# Designing a minibinder for an Afifella outer membrane lipoprotein

The starting design, a 72-residue minibinder, meets the lipoprotein through strands 3 and 4, their connecting loop and helix 1. Its S34 hydrogen-bonds to target D41, M38 rests on target T55, L64, A65 and W81, and D59 forms a salt bridge with target K87.

Target, possibly a single domain: MHTRYITAAVLLSAAFLAGCQTGIGGREISSPVEGRWMSSDRVFVSTFSNGAMTTEDAKTGAQLATGSYNMAGPQTVEISWYSIATKQQRAATCTLAGSSSMTCRQPGASFTLHRV

Starting binder: SEKVIIEAEKKGRKFILKVKVEGEPEVTIDLYKSENGMFVLTGASDKKKGREIYDKYSDEIFDAIEKVEAAQ

Modelled complex:
């Protein structure tokens, strides 16, 4: 459980899904990519947390991939994942565009993720 | 060994697979290839059987998909 600050929202309930208070107490989240991101085609959701990445079907929640990420610069992240269905290791380099969008590139293709 | 025949058709990002397992009715499975190359099961002629076949015969299913992609 590394994606959230502990604030009063912790107390008010298990309903802390929206970070109601992001007390910028001098510690940023570990990466600007932390959180949930949906593909532009709305097919999958990737969750970035504590160096780990998981990807699931946006409608059913079925797990599609597991992986990891590392920041390569302040707005650049390298992600690597194992696709469960195809048994293939894949990788992409993503560039953040603001706080809510990133464009990811892999050999011969690109895709866009949007924070949800 | 168990015999299975798979016919795959590609329509853009959609893949339609007709899966015939010997001694069983044919089941149709729909897959969608997302922008990052990931496939998701989007439908089947029989929802429960389609999931079971997808899980059991995934190697054969993706071999058929590769052949269809290579032919395009």

Every structure and binding outcome here is computed, not measured.

## The loop, its strands and the helix

Problem: What happens with S to G at position 34 and N to R at position 36?

Solution: The modelled interface deteriorates sharply, leaving no reliable pose. In the working design, S34 and N36 both touch target F44, and N36 also meets target F111. Glycine removes a hydrogen-bonding side chain, while arginine may crowd these rings.

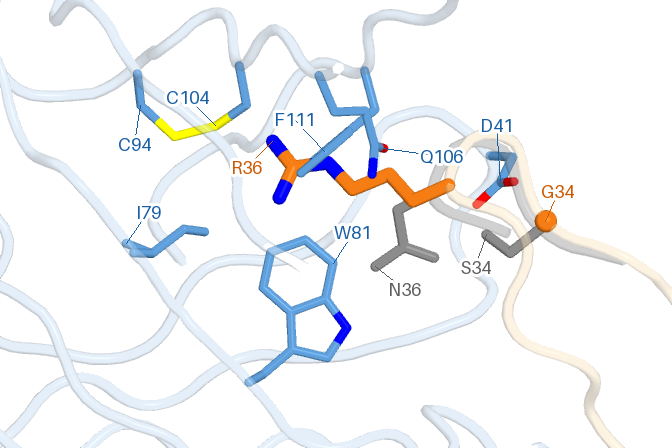
S to G at 34 and N to R at 36, overlaid on the earlier pose near target D41 and F111, with old side chains gray, new ones orange and target residues blue. These views use one predicted model apiece and draw its polar contacts as dashes; the text counts only contacts that most of the models share.

Problem: How do D to E at position 59 and F to Y at position 62 fare?

Solution: Predicted binding is greatly reduced, and the binder's placement becomes uncertain. On the helix, D59 pairs with target K87 and F62 lies against target A85 and T86. Charge and ring are both retained, so the extra length or hydroxyl may fit poorly.

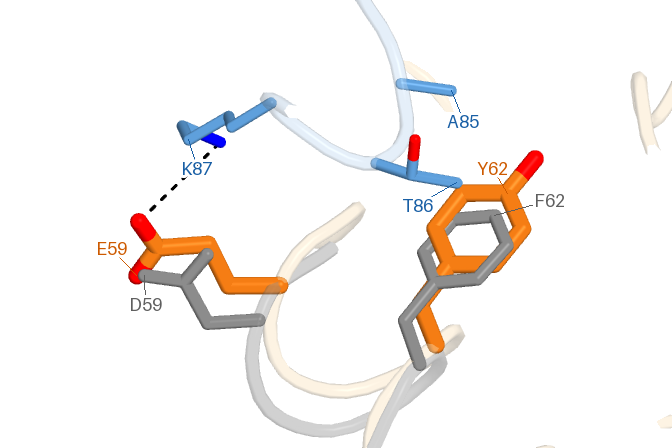
D to E at 59 and F to Y at 62, beside target A85, T86 and K87.

Problem: What follows from S to N at position 34, E to V at 35 and F to V at 39?

Solution: This variant is far inferior by the score and has no dependable pose. Valine removes the like charge of E35 near target D41, but any benefit may be outweighed by enlarging S34 or losing the F39 ring against target T86.

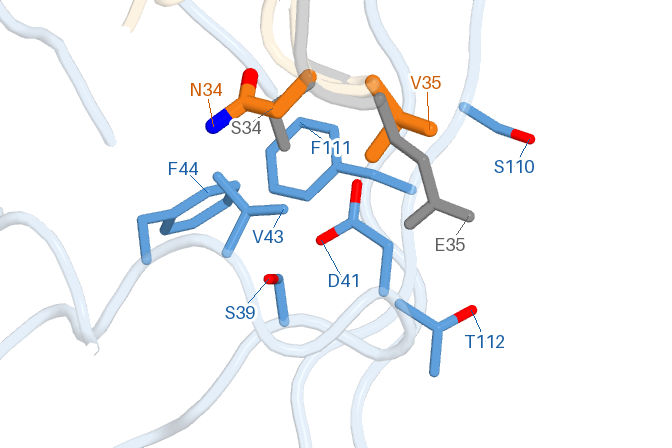
S to N at 34 and E to V at 35, overlaid on the earlier pose near target D41 and F44.

Problem: What about Y to M at position 32, M to L at 38 and D to Y at 59?

Solution: They are predicted to weaken binding greatly, with no convincing pose. Tyrosine cannot keep the salt bridge to target K87, and the contacts of Y32 with target V43 and M38 with target W81 may also suffer.

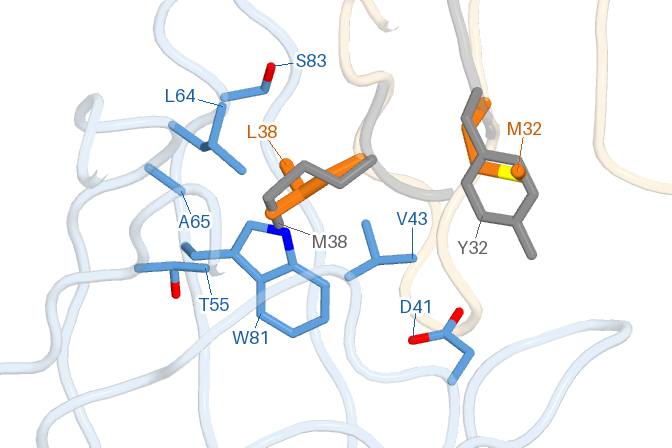
Y to M at 32 and M to L at 38, with target V43, L64 and W81.

Problem: What comes of Y to V at position 32 and F to H at 62?

Solution: The modelled interface deteriorates badly, and no clear pose emerges. Valine may fall short of target V43, and histidine offers target A85 and T86 a more polar surface than phenylalanine does.

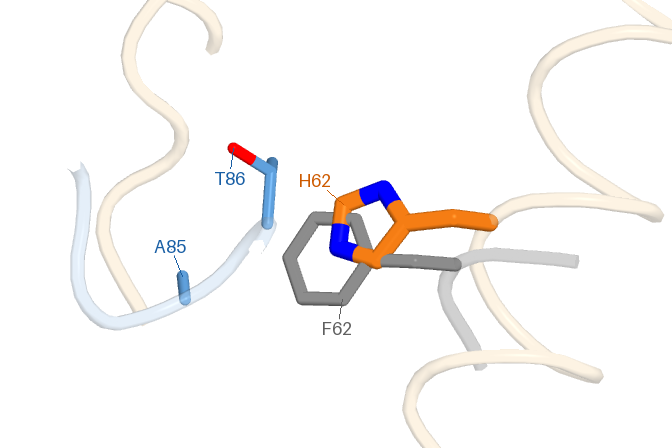
F to H at 62, beside target A85 and T86.

Problem: How does the loop respond to E to Y at position 35 and N to F at 36?

Solution: Predicted binding falls steeply, leaving the pose unresolved. E35 borders target D41, and N36 sits against target F44 and F111. Rings might seem suitable partners, but this turn may lack room for two or depend on asparagine for its shape.

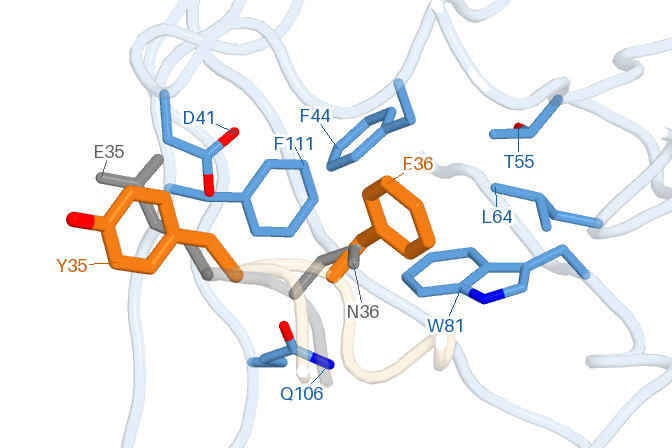
E to Y at 35 and N to F at 36, overlaid on the earlier pose near target D41, F44 and F111.

Problem: What is the effect of V to Y at position 40 and F to I at 62?

Solution: By the score, the variant is much inferior, and its placement is unreliable. Tyrosine may overfill the space V40 occupies against target V43 and L64, while branched isoleucine may fit target A85 and T86 poorly.

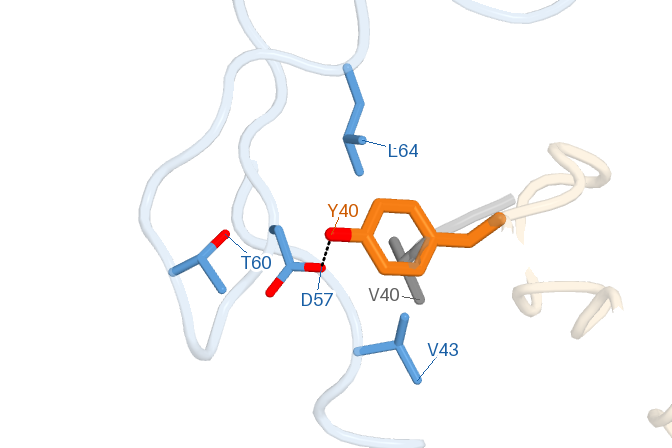
V to Y at 40, near target V43, D57 and L64.

## Strand 4 and its neighbours

Problem: What results from M to F at position 38, F to G at 39 and Y to I at 54?

Solution: A large loss of binding is predicted, without a trustworthy pose. Y54 only grazes target A85, so the likelier causes are a rigid ring replacing M38 beside target W81, or glycine giving up the contact with target T86 and loosening the strand.

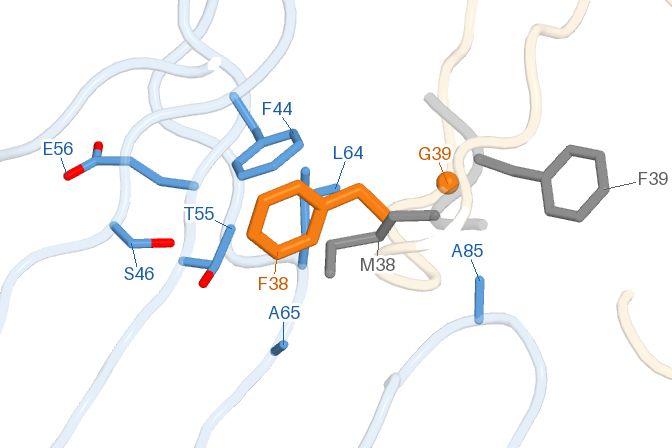
M to F at 38 and F to G at 39, overlaid on the earlier pose near target T55, L64 and A85.

Problem: How do S to L at position 34, E to I at 35 and G to W at 37 perform?

Solution: The modelled interface deteriorates markedly and has no settled pose. All three add hydrophobic surface, yet leucine may crowd target D41 and F44, and tryptophan may not fit where G37 brushes target R90.

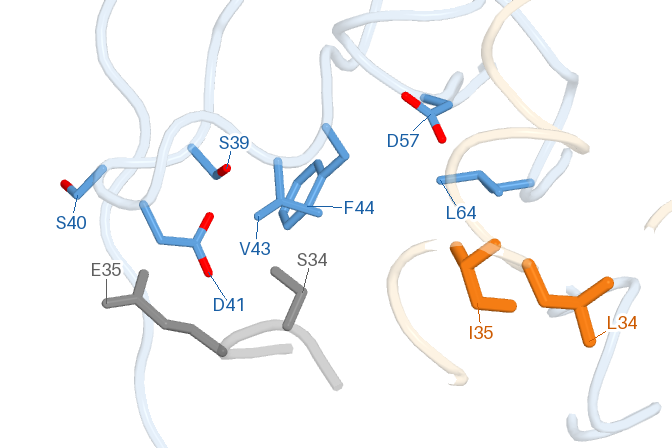
S to L at 34 and E to I at 35, overlaid on the earlier pose near target D41, V43 and F44.

Problem: And S to V at position 34, G to Y at 37 and M to W at 38?

Solution: Predicted binding is heavily reduced, with the pose again in doubt. Valine branches beside target F44, and two large rings arrive where the binder faces target R90 and W81. Crowding is a plausible cause.

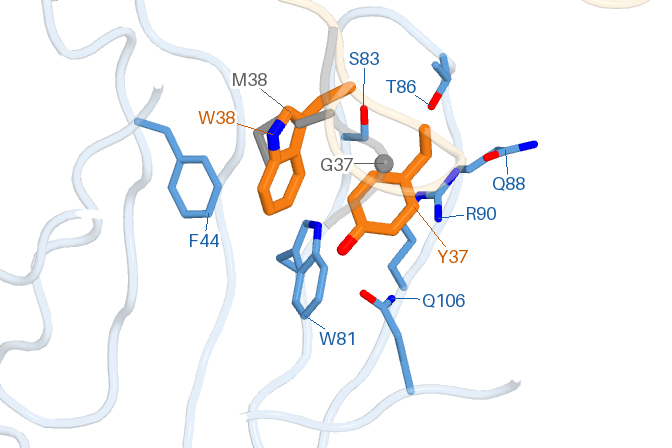
G to Y at 37 and M to W at 38, overlaid on the earlier pose near target W81, R90 and Q106.

Problem: What do Y to T at position 32 and F to Y at 39 bring?

Solution: The pair is predicted to weaken binding severely and yields no firm pose. Threonine may not reach target V43, while tyrosine adds a hydroxyl to the ring on target T86. Either could be responsible.

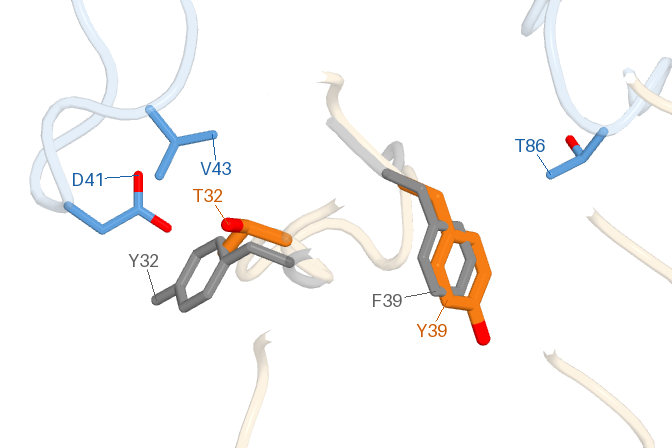
Y to T at 32 and F to Y at 39, with target D41, V43 and T86.

Problem: What happens with G to M at position 37 and M to E at 38?

Solution: The modelled interface improves greatly, and this becomes the working design. M37 reaches target Q106 and A109, which glycine does not. E38 trades methionine's largely nonpolar contacts for hydrogen bonds to target W81 and S83 and a salt bridge with R90. Binder E35 also gains contact with target F111. The site appears to suit a carboxylate beside a flexible hydrophobic chain, though their contributions cannot be separated.

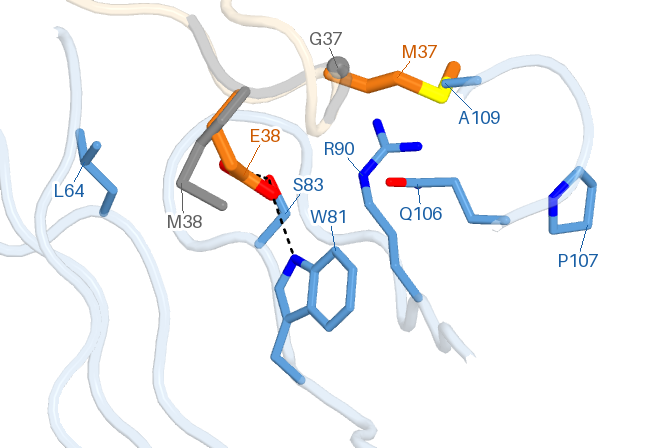
G to M at 37 and M to E at 38, with target W81, S83, R90, Q106 and A109.

## The D41 edge and the K87 side

Problem: On this working design, what do E to H at position 35 and F to M at 62 do?

Solution: Predicted binding is improved, and both changes are carried forward. H35 keeps the contact with target F111 and removes a negative charge near target D41, which now hydrogen-bonds to binder Y32. M62 covers target A85 and T86 as phenylalanine does. Relieved repulsion may contribute, although E38 loses its salt bridge and S34 and V40 lose contact with target V43.

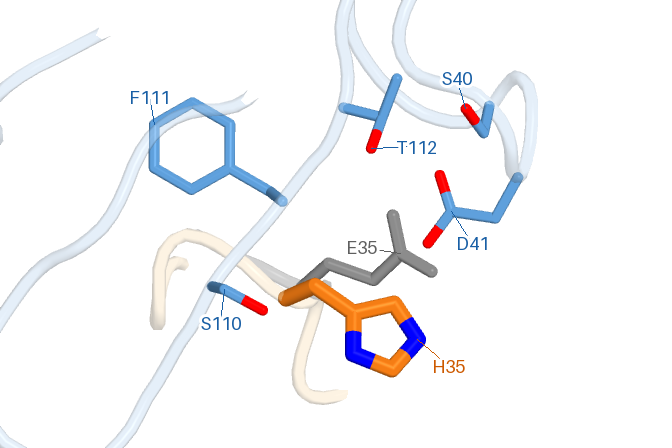
E to H at 35, near target D41 and F111.

Problem: What follows from V to A at position 40 and Y to W at 54?

Solution: The modelled interface deteriorates drastically, with no credible pose. V40 now touches target D57 and L64, where alanine may leave a gap. Y54 only skims target L64 and A85, and tryptophan could crowd them or disturb the binder's fold.

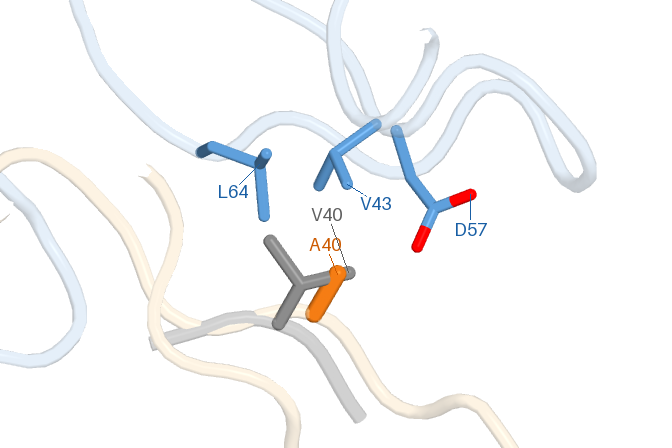
V to A at 40, beside target V43, D57 and L64.

Problem: How do D to H at position 30, S to A at 34 and T to M at 42 fare?

Solution: The variant is superior by the score and becomes the working design. A34 touches target F44 just as serine does, and positions 30 and 42 make no lasting target contact before or after. E38 regains its salt bridge with target R90, while V40 leaves target L64. These contacts do not show which change helps.

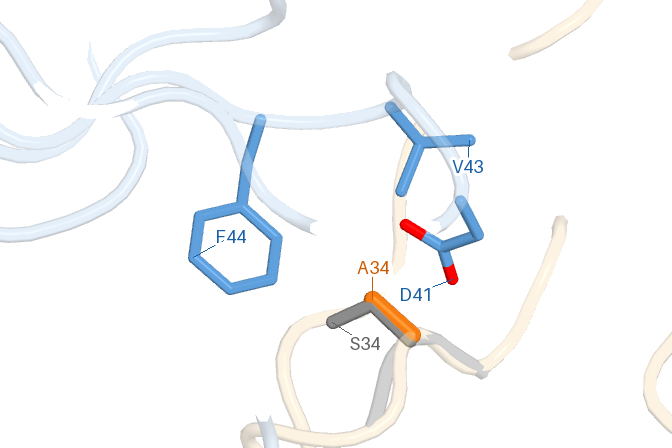
S to A at 34, beside target D41, V43 and F44.

Problem: What is the effect of L to T at position 41 and D to L at 59?

Solution: Predicted binding is sharply reduced, and no reliable pose remains. L41 scarcely meets target D57, though it may support the binder's fold. Leucine at 59 cannot form the salt bridge with target K87, a plausible but unisolated cause.

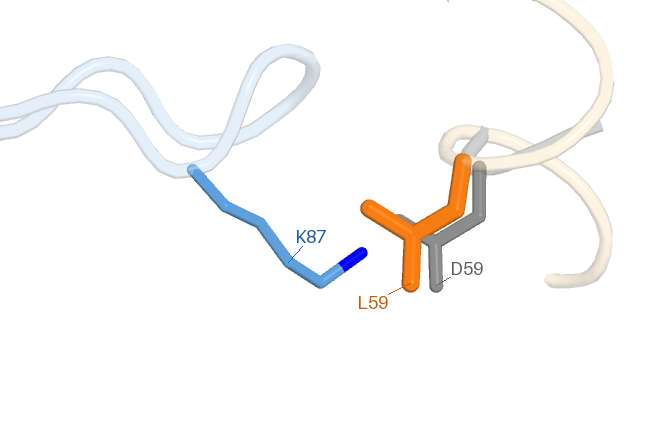
D to L at 59, overlaid on the earlier pose beside target K87.

## What the target wants

The best design carries H30, A34, H35, M37, E38, M42 and M62. It is far superior to the start by the score, and its interface is predicted with confidence.

Final binder: SEKVIIEAEKKGRKFILKVKVEGEPEVTIHLYKAHNMEFVLMGASDKKKGREIYDKYSDEIMDAIEKVEAAQ

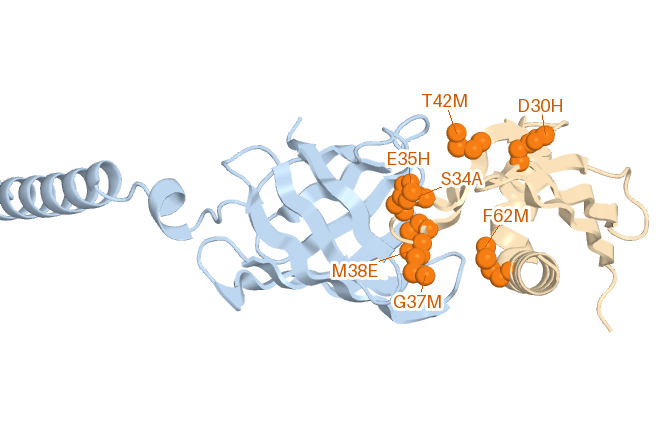
The final complex, with the target pale blue, the binder pale orange and side chains that differ from the start as orange spheres.

The predictions favor two acidic anchors on the binder: E38 for target W81, S83 and R90, and D59 for target K87, to which binder S58 also hydrogen-bonds. They favor flexible methionines at 37, against target R90, Q106 and A109, and at 62, against target A85 and T86. Binder Y32 supplies a ring for target V43 and a hydrogen bond to D41, while F39 covers target T86. A small residue at 34, followed by H35 and N36, suits target F44 and F111.

The predictions argue against anything larger than serine at 34, aromatic rings at 37 or 38, and replacing Y32, N36, F39, V40 or D59. Because every variant combines changes, these preferences remain inferences about the individual positions.